Designing a minibinder against an Algihabitans VOC family protein

The site on this VOC family protein from Algihabitans poses a mixed chemical problem. Its β-strands and neighbouring loops set greasy side chains beside charged ones and exposed backbone. A binder has to cover the nonpolar surface without stranding polar groups that would otherwise be satisfied by water.

Target sequence: MQIDFPGLILFVEDYPACRRFYGETLGLAVVTEKTWDGGGLIAFAWGDTYLMIESGGKRQAEPDGSGSYSGGLPFILRLDVNDLEAPVARLEMAGIGLERRSYPWGEIAVFFDPNGTRLELKSPPTGDAGSGVR

Starting binder, 92 residues: MSLEELIKEFEGLMAGVATDPEVKKKAVKLLKKIIKVAEAKGNDDVAKKLKKVLKILESVNPGEPGAPDLVITVYLKARRVRKQVERERRRQ

Predicted starting complex, target first:
């Protein structure tokens, strides 16, 4: 099998909110869009491929007070970045709550889109780029 | 304008091609110009790749189902050509 471009299509419930989130809050470049009464679709540039947001899906269930997620998506949207500080600051200024975690393999910032999809910014470990140490 | 800059301008038109026949017409004209510029510079490989992109672009019917899917293909293939041109210039 020869794959020219992978792609991901998210079907969302609140299309206008998700369009604003990916296009304005995250600032992803629009590749193409089409709107109709009650919905739409929009494709964003996502590295060397695309992420499409399309109406007609269902919002993820809100977690109950126990922290469990029933019917959650079996995936995470991960966005690799050189450095977390600028994109984290952008998200915080837009009012997006996020949680930072540090690991030997890198640092992440965890947040959610208006449909409840989990996203992560991920950067290399602090020191690897500047120290020359493995 | 350089080939990279012209292709980047072409990529910027894609947002309207799936829905607006006038934007598609403008995009077709620009891509034909870019192909001629590539040929004039002796960059036959780039011209060949962009001619394949042009065939796909010409098949887009704005407003019809599947137009966004075709535009995604056009955008990504054009972007790949632009990145190739950028790499080749850096070797010079």

The starting binder meets the target mainly through helix 4, with further contacts from helix 1 and the loop after it. Each candidate below is made from, and compared with, the baseline, meaning the best design so far. All structures and effects on binding come from computation, not from experiment.

Candidate 1. Replacing Y with R at position 75 and L with F at position 76 is predicted to compromise affinity severely. In the baseline, these helix 4 residues cover the target's V31 and A45 (Y75) and its F5 and T49 (L76). The candidate cannot be placed reliably on the target. A charge on a greasy patch or an oversized ring could be responsible, but the two are not tested apart.

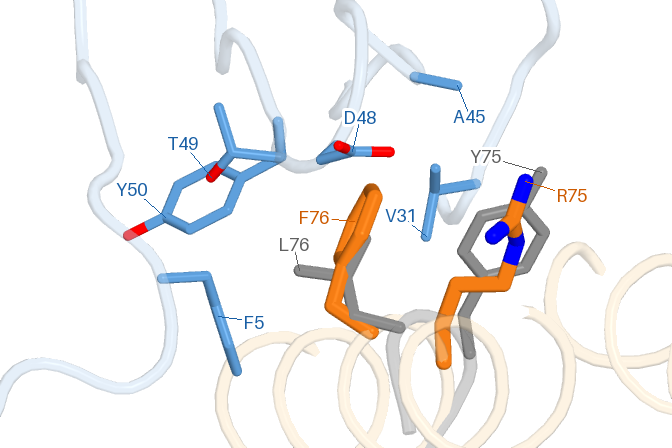
Y75R and L76F near the target's F5, V31, A45 and T49, with old side chains gray, new ones orange and target residues blue. Throughout, dashed lines are the polar contacts of just the one model drawn; the text goes by what most predictions agree on, which may be fewer bonds.

Candidate 2. Two replacements are made: T to V at position 19, in the loop, and P to D at position 68, in helix 4. The computed outcome is an improvement. Both old residues rest against the target's K34. V19 now only grazes the target's E33, while D68 forms a salt bridge with K34 and keeps the contact with the target's L41. The charge pair is a plausible cause, though either replacement may contribute. Both enter the baseline.

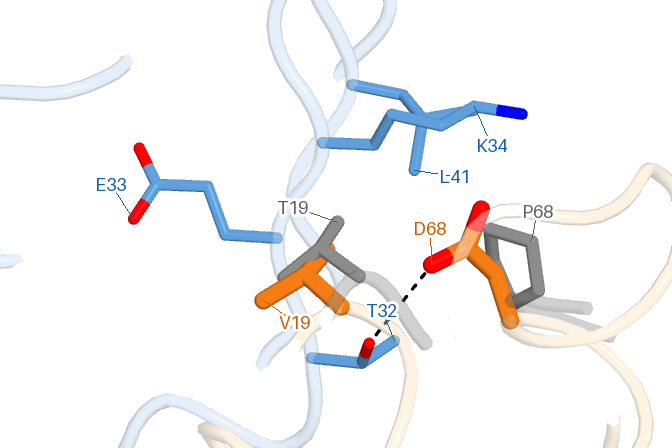
P68D and T19V beside the target's E33, K34 and L41.

Candidate 3. Against the baseline, I to A at position 72 is predicted to give a far poorer binder. I72 reaches from helix 4 to the target's T32, A43 and Y50, and with alanine no dependable complex emerges. A lone methyl group probably leaves this central space unfilled.

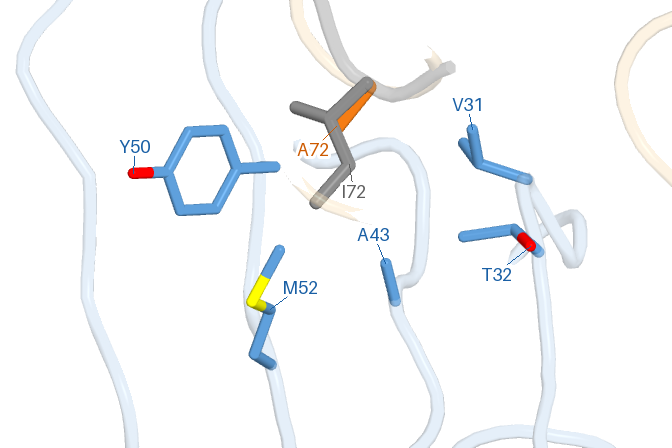
I72A facing the target's T32, A43 and Y50.

Candidate 4. The V to L replacement at position 71 lowers predicted affinity. V71, in helix 4, only brushes the target's V31 and T32. Leucine sits more firmly on T32, but the binder's I72 loses that same residue and its D68 loses the target's L41. The longer side chain seems to gain contact at a neighbour's expense.

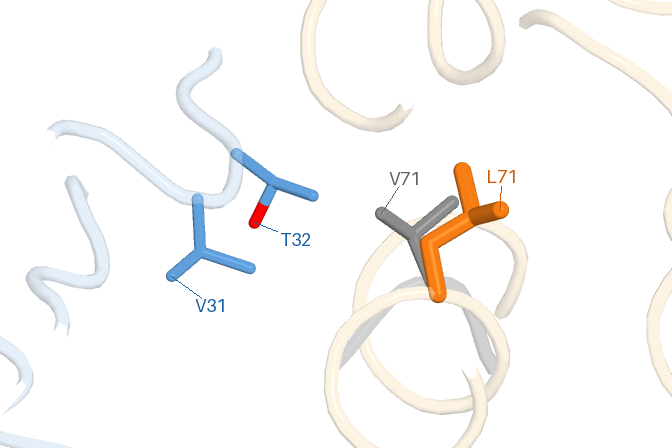
V71L next to the target's V31 and T32.

Candidate 5. Helix 4 receives R to E at position 79, and modelled binding is essentially unchanged. R79 donates a hydrogen bond to the backbone of the target's G47 and pairs with its D48. Glutamate instead puts like charges together, but the binder's K83 takes up a salt bridge with D48, which may compensate. The baseline keeps R79.

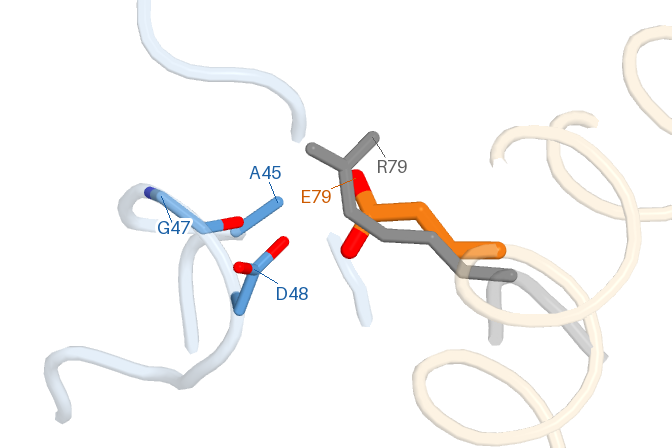
R79E near the target's G47 and D48.

Candidate 6. With R to Y at position 79, the binder is expected to be weaker than the baseline. Tyrosine lies against the target's G47 and D48 without arginine's hydrogen bond or salt bridge. Unlike in candidate 5, no substitute charge partner appears for D48, which may explain the difference.

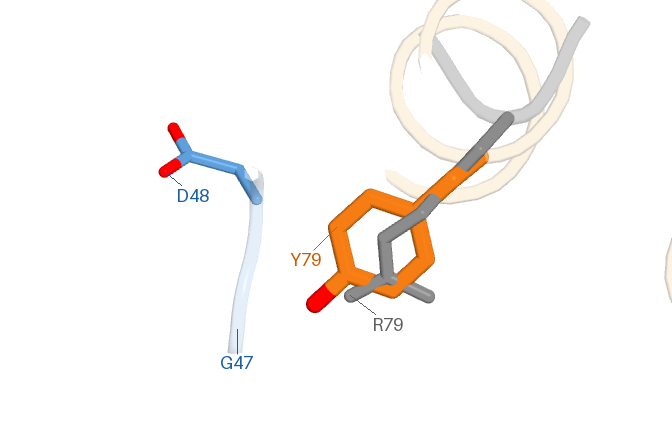
R79Y against the target's G47 and D48.

Candidate 7. The T to K replacement at position 73 boosts predicted affinity. T73, in helix 4, has no lasting contact with the target, whereas lysine just reaches the target's F5. The binder's I72 also gains the target's V31, while its D68 loses L41. These small shifts do not clearly explain the gain. K73 is carried forward.

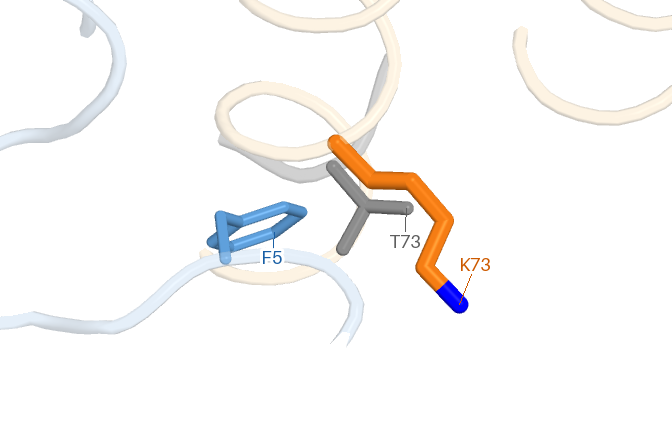
T73K beside the target's F5.

Candidate 8. Helix 4 takes K to I at position 77 and R to W at position 79. The computed outcome is a steep decline. K77 gives up its salt bridge with the target's D4, and isoleucine leans on the target's F5 instead. W79 covers the target's G47 and D48 without arginine's polar bonds, and the binder's R80 also loses its salt bridge to D4. Nonpolar contact apparently cannot repay the loss of charge pairing at both aspartates.

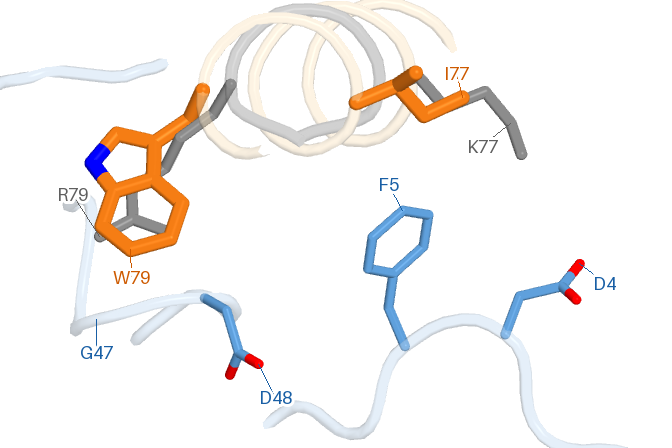
K77I and R79W near the target's D4, F5, G47 and D48.

Candidate 9. Relative to the baseline, M to W at position 14 is predicted to weaken binding. M14, in helix 1, skims the target's V31. Tryptophan makes fuller contact, but the binder's A15 loses its backbone hydrogen bond to V31 and its I72 loses touch with V31 too. The large ring probably disturbs the fit against this strand.

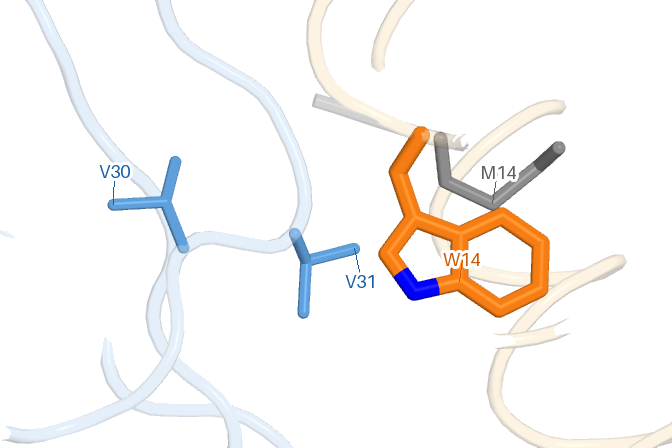
M14W next to the target's V30 and V31.

Candidate 10. Replacing L with F at position 76 and R with P at position 79 sharply reduces predicted affinity. No credible bound arrangement is found, so the contacts of L76 with the target's F5 and T49, and of R79 with its G47 and D48, have no clear successors. Proline lacks the amide hydrogen that a helix relies on and may distort helix 4. F76 is also suspect after candidate 1, but is not isolated in either case.

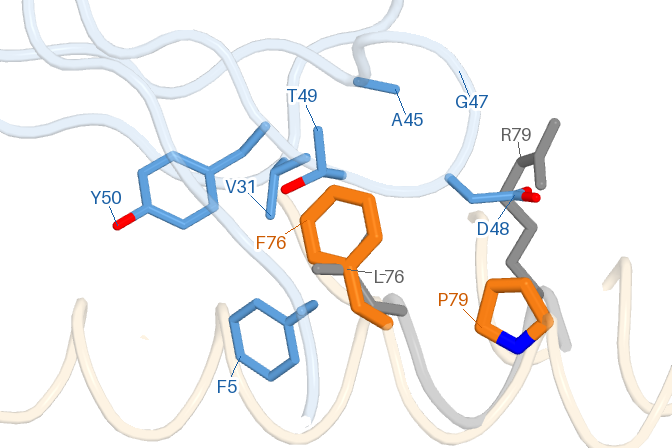
L76F and R79P near the target's F5, G47, D48 and T49.

Candidate 11. The loop receives A to S at position 18, and modelled binding declines. Alanine lightly touches the target's T32, and serine forms a hydrogen bond to it. The contacts alone do not explain the loss, although a new hydrogen bond need not repay the cost of taking its partners out of water.

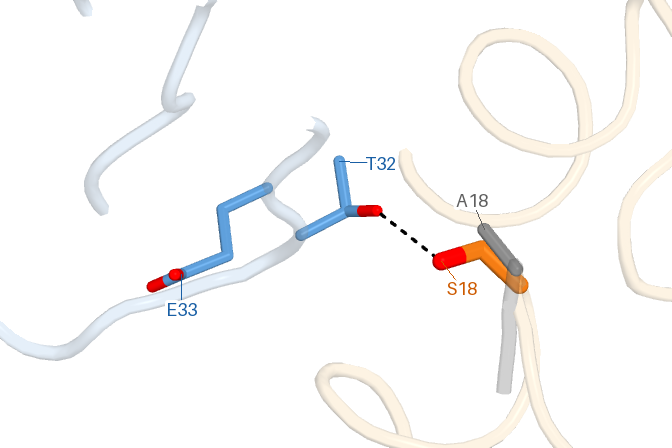
A18S beside the target's T32 and E33.

Candidate 12. Against the baseline, D to E at position 68 with K to Y at position 77 is predicted to bind about equally well. E68 lies along the target's T32 and K34 without aspartate's salt bridge. Y77 trades the salt bridge to the target's D4 for a hydrogen bond, and rests on D4 and F5. The new contacts may offset the lost charge pairs. Neither replacement is kept.

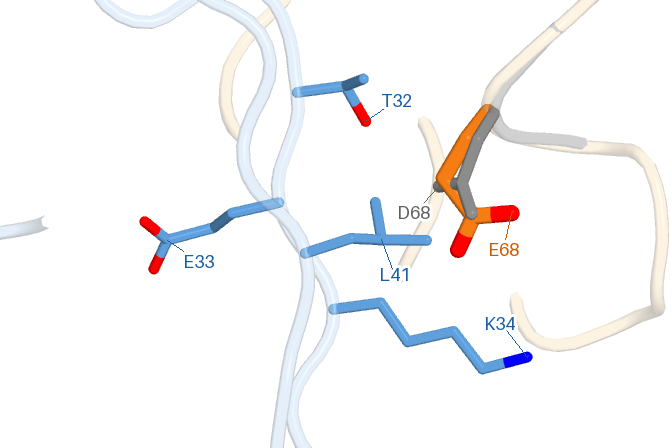
D68E near the target's T32 and K34.

Candidate 13. Replacing V with L at position 71 and I with V at position 72 greatly compromises predicted affinity. Position 71 still meets the target's T32. However, where I72 spans the target's V31, T32, A43 and Y50, valine retains only Y50. L71 is already unfavourable alone, and shortening its neighbour probably deepens the loss.

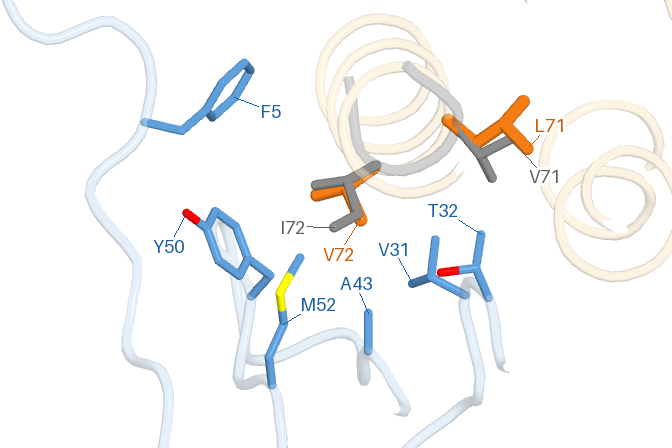
V71L and I72V facing the target's V31, T32, A43 and Y50.

Candidate 14. Two replacements are made in helix 4: D to E at position 68 and I to M at position 72. Computed binding falls steeply. E68 again touches the target's T32 and K34 with no salt bridge, while M72 keeps the target's V31, A43 and Y50 but misses T32. Since E68 is tolerated alongside Y77, suspicion falls on methionine, whose flexible, unbranched chain may fit less snugly than isoleucine.

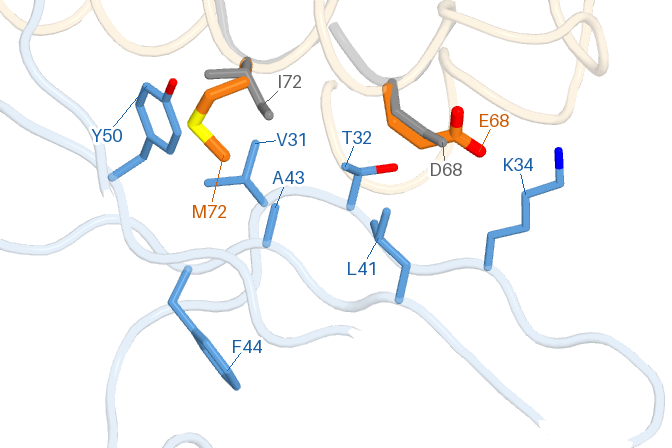
D68E and I72M near the target's T32, K34, A43 and Y50.

Candidate 15. With M to L at position 14 and G to Q at position 16, the binder is expected to be stronger than the baseline. Leucine, like methionine, only grazes the target's V31. G16 has no steady partner, but Q16 hydrogen bonds to the target's E33, and the binder's A15 gains a backbone hydrogen bond with E33. Helix 1 thus appears better fastened to the strand, though the credit cannot be divided. Both replacements join the baseline.

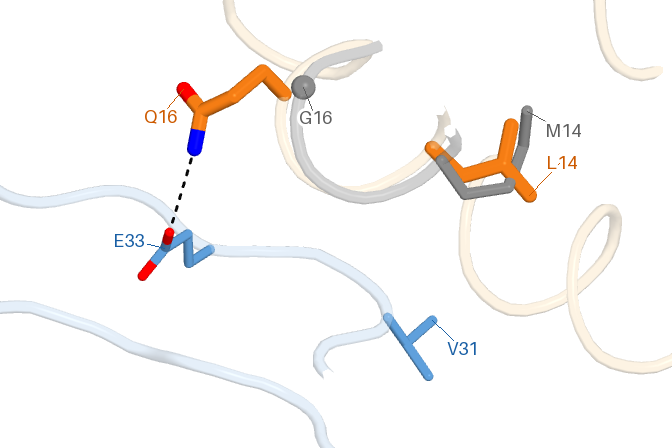
M14L and G16Q beside the target's V31 and E33.

Candidate 16. Replacing D with W at position 68 and I with M at position 72 causes a large drop in predicted affinity. In the baseline, D68 pairs with the target's K34 and I72 nestles among its F5, T32, A43 and Y50. The candidate finds no trustworthy placement, perhaps because it removes the charge pair and reshapes the central contact at once.

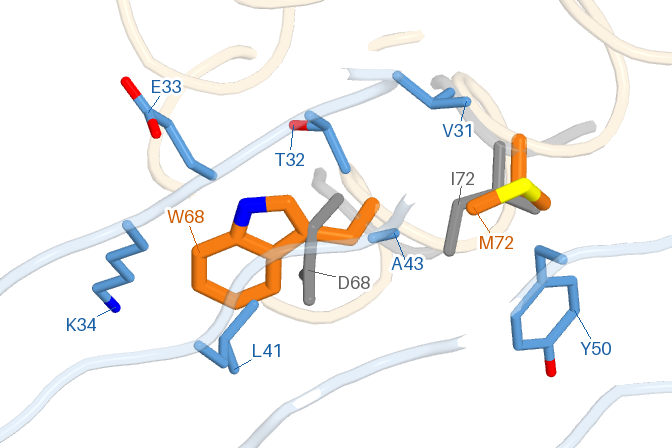
D68W and I72M near the target's T32, K34, A43 and Y50.

Candidate 17. Helix 2 receives E to K at position 22, with no appreciable change in modelled binding. Neither residue keeps contact with the target, so the charge reversal probably goes unfelt at the interface. E22 stays.

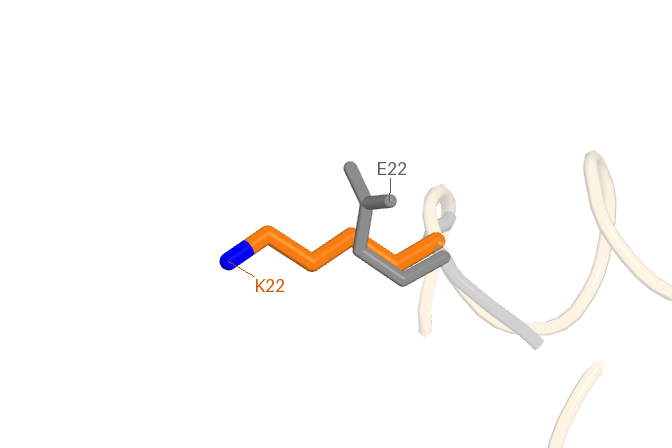
E22K, with no target residue close enough to be drawn.

Candidate 18. Against the baseline, L to F at position 14 is predicted to give a poorer binder. Leucine brushes the target's V31, and phenylalanine touches V31 and T32 just as lightly. The contacts offer no clear cause, but the result echoes tryptophan and suggests that aromatic rings fit poorly here.

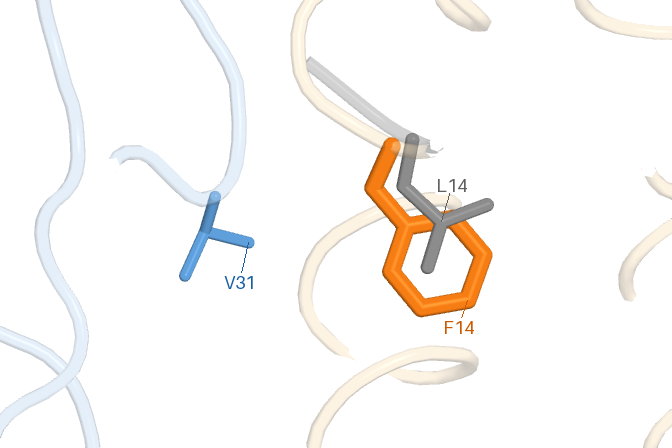
L14F next to the target's V31.

The best design overall is candidate 15, which carries M14L, G16Q, T19V, P68D and T73K. Its interface is modelled with confidence, and it is predicted to bind far better than the starting binder.

Final sequence: MSLEELIKEFEGLLAQVAVDPEVKKKAVKLLKKIIKVAEAKGNDDVAKKLKKVLKILESVNPGEPGADDLVIKVYLKARRVRKQVERERRRQ

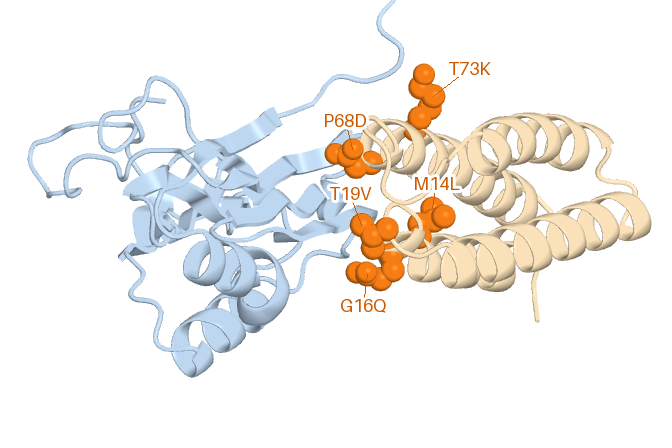
The final complex, with the target pale blue, the binder pale orange and side chains that differ from the start as orange spheres.

For this target, the predictions favor a closely fitted nonpolar centre on helix 4. Isoleucine at binder position 72 fills the space by the target's F5, T32, A43 and Y50, and every candidate that shortens or unbranches it fares far worse. Valine is preferred to leucine at 71. Y75 and L76 cover the target's V31, A45, F5 and T49 and are best retained, although they are only tested in paired replacements.

Around this centre, the predictions favor polar partners: D68 for the target's K34, K77 and R80 for its D4, and R79 for its G47 and D48. Some of these can be exchanged when other contacts compensate. Lysine is favored at 73, near the target's F5. Along the strand, the favored arrangement has the binder's A15 backbone and Q16 side chain bonded to the target's E33, with leucine at 14, alanine at 18 and valine at 19. Avoid aromatic rings at 14 and 79, proline within helix 4, and replacements that win a contact by displacing a neighbour's.